Student: The target is a ribonuclease H family protein from Clostridium: MKYRLYVSGFCNETRNYESNMGIGGVILNDNGYEKVFSKEIGKGSIIEAHIHGIIYGINEAIKAEKISDLTVYSTNLMIINYLKMKNVEVPRKIEDLIDKILKESEKLKITINYEYFEANEYKYVRNLAEEAIKI
The starting nanobody, numbered sequentially, is: DVQLQASGGGSVQAGGSLRLSCVASQNISNFLSMGWYRQVPGSQRERVALIYPHFAEYAGSVEGRFTISRDNAKNSIYLQMNNLKPEDSAVYYCRAYGRDEYWGQGTQVTVSS

A model of the two together, with the target as the first chain:
């Protein structure tokens, strides 16, 4: 069965080097499956928030019954381009984090595809990440 | 609060077409999903179609005949209803879902033989 994961990361402070990170996402299929998550995940950068969101979302999605295909939608184009092997240069630290996604996904017996989506097309997802860290 | 205004209902002969519209009072990208439901007197509302950014979901009874679409710039969703049958006669409601559930007023569709 084909599933879709829409996921985003969020940080509340971009200029203080380490910010509170939130993740938000929705896991969907075309048979009425809907799973939502919104979670604070500690401190880090906006890029790390997106990567942790993808990892968390994949781990939640693989729990779904009869999953065979997963499309992972992220609002971070650099991460998606790297995951699709589009010859994008990234800093070494970021490369190591993204490679964790690839190694974990290779252990799974499902097909995973990666796609970009523009955040304004589905603000619900970014709002989930932001709300995870608002106090 | 969220307001949903449905329109486009009417009377049509079997085999005809209608297009429903629903305009939201806020950006529809803020919702988890939007969709169309229908109700005949004495029955529960039934799901007709749901829409997400990259796909739609249909009730089996309308698949292939109805098409749901969305336009974020107009804060609207639409239901193109083709090859209408008498059993499609109902009040059609627009729904938005996210933190809360919101319903439009409904628009009557009547299909005559």

Tutor: Every structure and binding outcome here is computed rather than measured.

Student: How does the nanobody fare with Y to T at position 52 and R to H at position 99?

Tutor: The calculation strongly disfavors this candidate. Y52, in CDR2, lies against the target's L28 and hydrogen-bonds to its E34, while R99, in CDR3, forms a salt bridge with its E131. The shorter replacements yield no reliable pose, and either could be responsible.

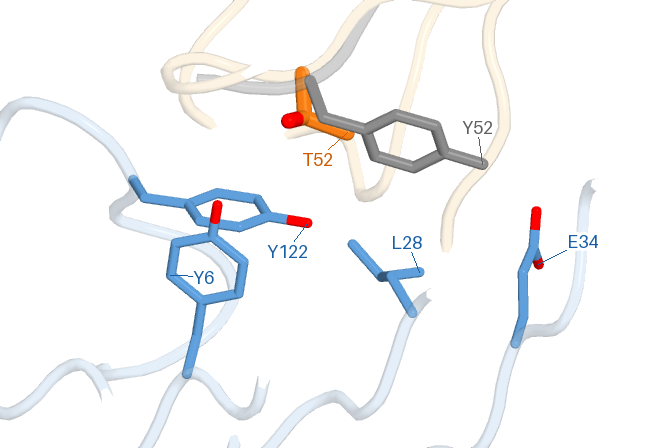
Y to T at position 52 near target Y6, L28, E34 and Y122, with the old side chain gray, the new one orange and target residues blue. Only one of the repeated predictions is pictured each time, with dashes for its possible hydrogen bonds; the description keeps to bonds found in a majority of the models.

Student: What about F to E at position 31, in CDR1?

Tutor: It is a far poorer predicted binder, with no dependable placement. F31 only grazes the target's Y122 and Y124, so its contacts hardly explain this. Perhaps the ring supports the loop in a way a charged side chain cannot.

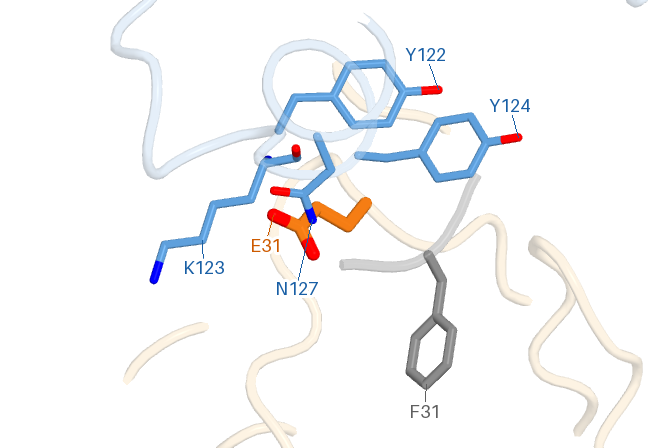
F to E at position 31, overlaid on the earlier pose, with target Y122, K123, Y124 and N127.

Student: And S to T at position 29, in the same loop?

Tutor: That comes out ahead in the prediction and becomes the current lead. Like serine, T29 hydrogen-bonds to the target's N120 backbone, rests against E121, and pairs backbone to backbone with K123 and Y124, though its packing with K123 fades. No new contact explains the gain; the branched side chain may steady the loop.

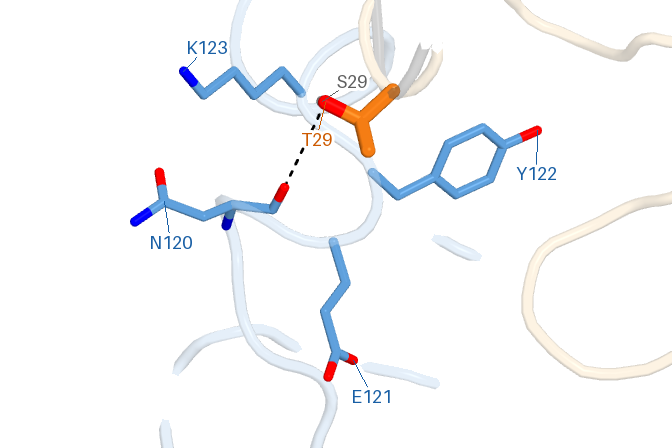
S to T at position 29, with target N120, E121, Y122 and K123.

Student: Suppose CDR2 takes P to M at position 53 and F to H at position 55.

Tutor: The pair is computed to be very unfavorable. P53 rests on the target's Y122, and M53 also reaches Y6 and F117. H55 keeps phenylalanine's contact with target R4 but trades L28, N29 and D30 for a hydrogen bond to Y6. Between them, the binder's H54 loses its hold on Y6 and Y73, which may be the real cost.

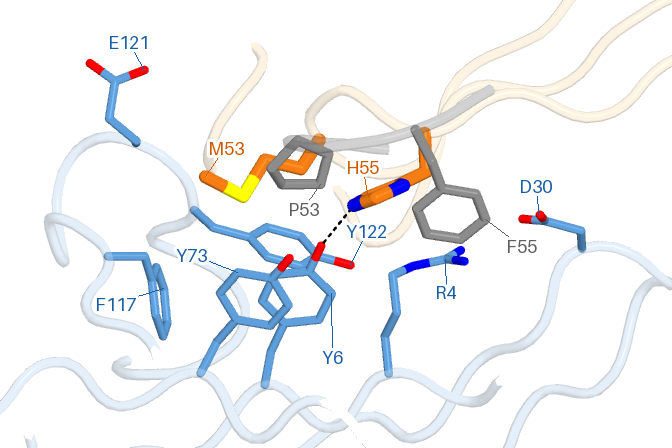
P to M at position 53 and F to H at position 55, with target R4, Y6, D30, Y73, F117, E121 and Y122.

Student: What happens with S to G at position 33 and F to S at position 55?

Tutor: The calculation favors them, and both enter the current lead. Position 33, in CDR1, gives up a faint contact with the target's E34, and S55 retains only R4 among phenylalanine's partners. Meanwhile the binder's Y97, in CDR3, gains packing and a hydrogen bond with E34. Smaller side chains may let the loops settle differently, but neither substitution can take sole credit.

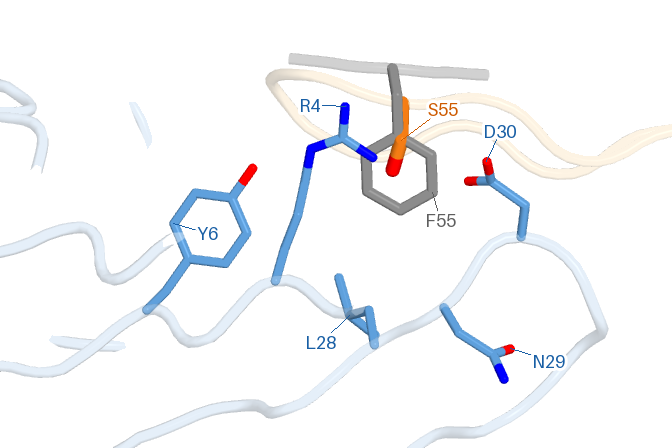
F to S at position 55, with target R4, Y6, L28, N29 and D30.

Student: How about S to Y at position 55 with R to S at position 99?

Tutor: This candidate falls far behind in the prediction. It replaces the small residue beside target R4 with a bulky ring and removes the arginine that pairs with target E131. Without a trustworthy pose, the cause stays open.

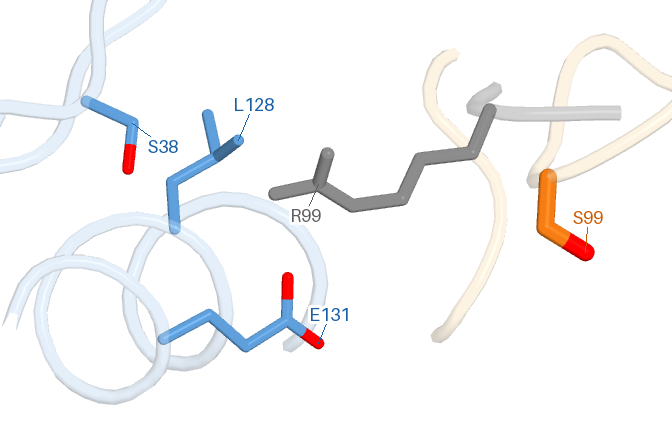
R to S at position 99, overlaid on the earlier pose, with target S38, L128 and E131.

Student: What does N to Q at position 27 do?

Tutor: The prediction is essentially unchanged, so the current lead stays. This CDR1 asparagine just brushes the target's K123, and the longer glutamine hydrogen-bonds to it. A bond to a flexible lysine, competing with water, may be worth little.

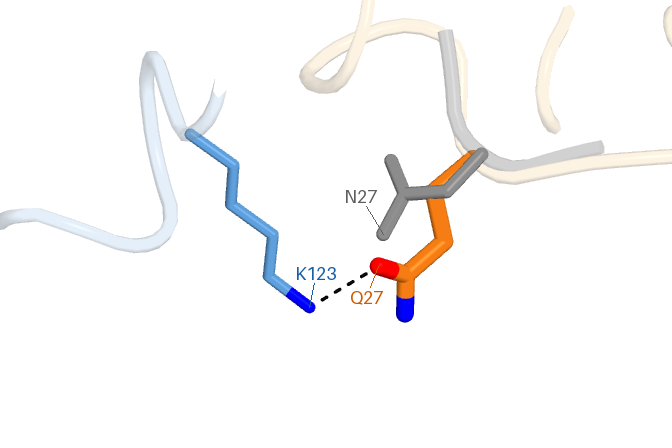
N to Q at position 27, with target K123.

Student: And E to Q at position 57 with R to S at position 99?

Tutor: That gives a better predicted binder, and both substitutions carry forward. In CDR2, E57 lies against the target's D30 and N31 and hydrogen-bonds to the G32 backbone. Q57 stays against D30 but bonds to the N29 backbone, plausibly easing repulsion between the acids. S99 only skims target Y124, so the E131 salt bridge appears dispensable, casting suspicion on Y55 in the earlier pairing.

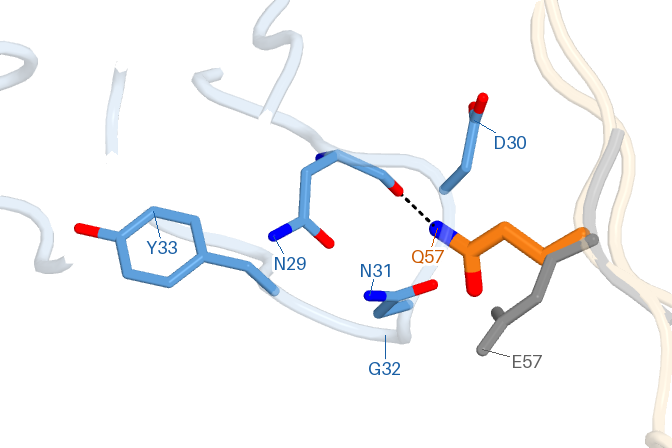
E to Q at position 57, with target N29, D30, N31, G32 and Y33.

Student: What comes of N to T at position 30 and S to G at position 55?

Tutor: They are heavily disfavored by the calculation. Position 30, in CDR1, stays at the fringe near the target's K123 and Y124. G55 lets go of target R4, and the binder's Y52 loses its hydrogen bond to E34. Glycine may loosen CDR2, though threonine could contribute.

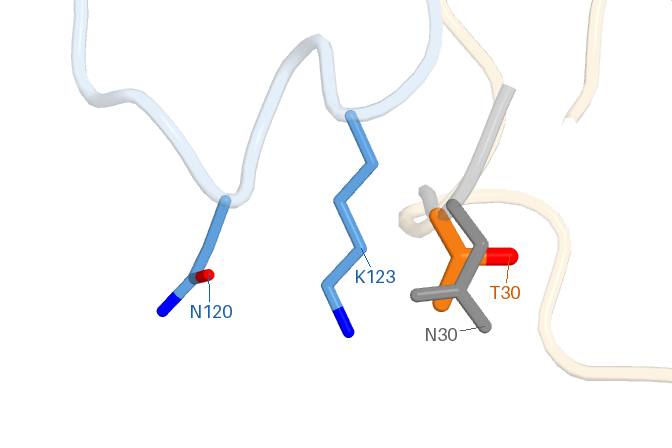
N to T at position 30, with the old binder overlaid on the new pose beside target N120 and K123.

Student: Take N to D at position 30 and G to S at position 33.

Tutor: The prediction is about level, and neither is kept. D30 in the binder grazes the target's K123, Y124 and N127 just as asparagine does, and T29 adds packing with N120. Restored S33 brushes target E34 while Y97 loses its contacts there, suggesting those contacts are optional.

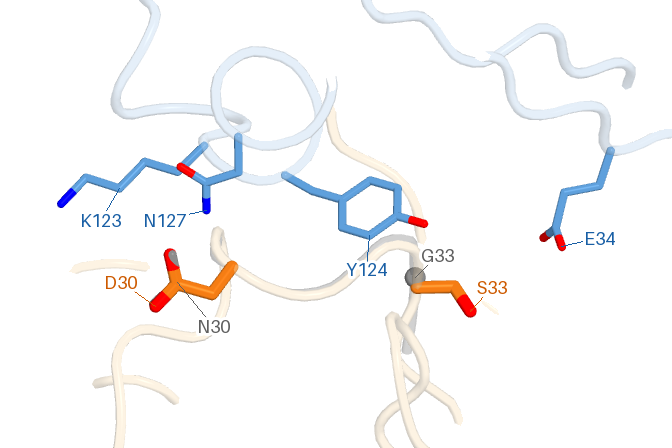
N to D at position 30 and G to S at position 33, with target E34, K123, Y124 and N127.

Student: What about P to G at position 53 and G to K at position 98?

Tutor: The result is a much poorer predicted binder, with no credible pose. Glycine removes the rigid proline ring that meets target Y122, and lysine adds bulk and charge where CDR3 passes close to target Y124. Either could upset a loop's shape.

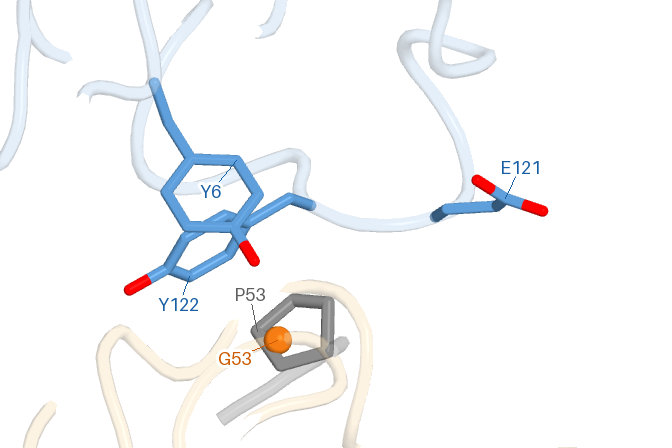
P to G at position 53, overlaid on the earlier pose, with target Y6, E121 and Y122.

Student: And L to R at position 32 with H to W at position 54?

Tutor: These come out behind in the prediction. In CDR1, R32 keeps leucine's contacts with the target's V36, Y124 and Y122 backbone, and turns packing with E34 into a salt bridge. W54 lies against target Y6, F117 and E121, but loses histidine's contact with Y73 and its hydrogen bonds to R4 and Y6. That loss may outweigh the new charge pair.

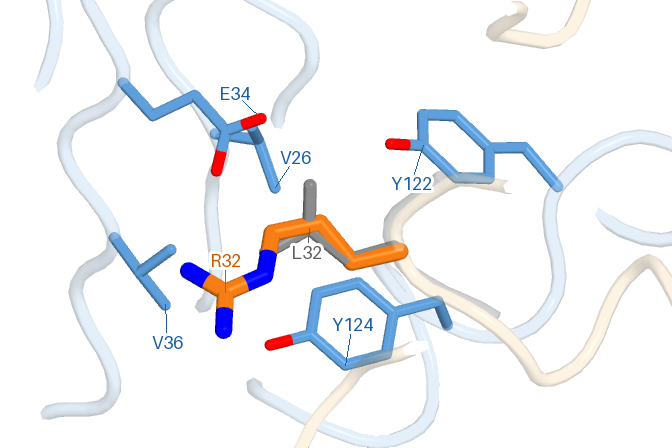
L to R at position 32, with target V26, E34, V36, Y122 and Y124.

Student: What does H to F at position 54 do alone?

Tutor: It is computed to be strongly unfavorable. Phenylalanine contacts the target's Y6, F117, E121 and Y122, but lacks the ring nitrogens that let histidine hydrogen-bond. The bonds to R4 and Y6 vanish, as does the binder's T29 bond to N120. This site seems to need histidine's size and polarity as well as a flat ring.

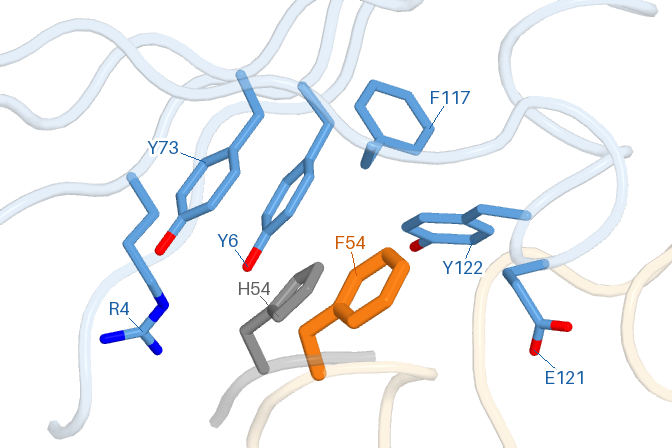
H to F at position 54, with target R4, Y6, Y73, F117, E121 and Y122.

Student: How do N to D at position 30 and Y to K at position 97 fare?

Tutor: The calculation finds little difference, and the current lead stands. The binder's D30 again remains peripheral, while K97 replaces tyrosine's hydrogen bond and packing at target E34 with a salt bridge. The binder's Y52 gains packing with E34, and L32 loses V36. Position 97 seems to accept either way of meeting that acid.

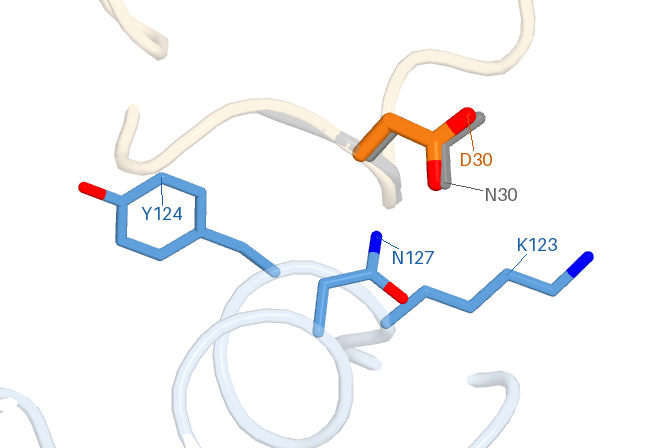
N to D at position 30, with target K123, Y124 and N127.

Student: And S to D at position 55 with G to S at position 98?

Tutor: This candidate lands well behind in the prediction. D55 adds a salt bridge to target R4, and S98 sits more firmly against target Y124. Yet the binder's T29 loses its hydrogen bond to N120, and H54 loses one to Y6. The new contacts may pull the loops out of position.

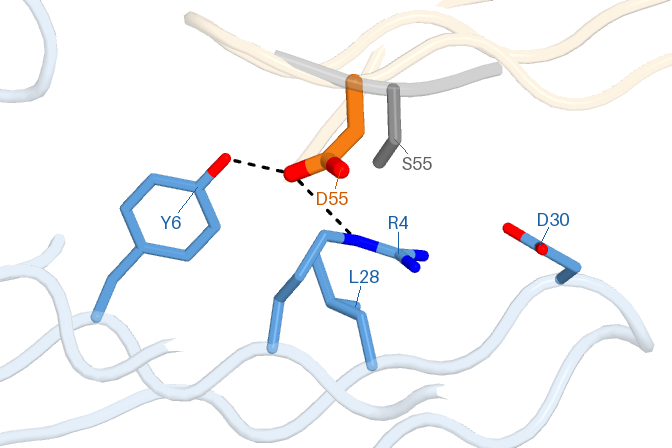
S to D at position 55, with target R4, Y6, L28 and D30.

Student: Which design is best overall?

Tutor: The one carrying T29, G33, S55, Q57 and S99, a far better predicted binder than the start, with a confidently modelled interface: DVQLQASGGGSVQAGGSLRLSCVASQNITNFLGMGWYRQVPGSQRERVALIYPHSAQYAGSVEGRFTISRDNAKNSIYLQMNNLKPEDSAVYYCRAYGSDEYWGQGTQVTVSS

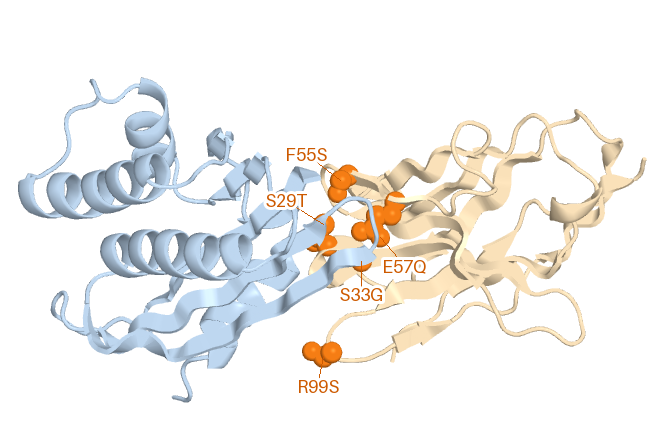
The final complex, with the target pale blue, the binder pale orange and side chains that differ from the start as orange spheres.

Student: What does this target want from a binder?

Tutor: The predictions favor a CDR1 that follows the target's N120 to Y124 stretch, with threonine at 29, phenylalanine retained at 31, and leucine at 32 against E34, V36 and Y124. Framework R70 adds a hydrogen bond to the target's E121 backbone.

In CDR2, they favor Y52 meeting target L28 and E34, P53 against Y122, and especially H54 bonding to R4 and Y6. Small, polar serine at 55 and neutral glutamine at 57 also suit, though both arrive in paired substitutions. In CDR3, tyrosine or lysine at 97 can meet target E34, and 99 needs no positive charge.

They argue against an acid at 31, a larger ring at 54 and, less certainly, replacing P53 or G98. Extra salt bridges bring no predicted gain in these candidates, so preserving the hydrogen bonds of T29, Y52 and H54 appears to matter more.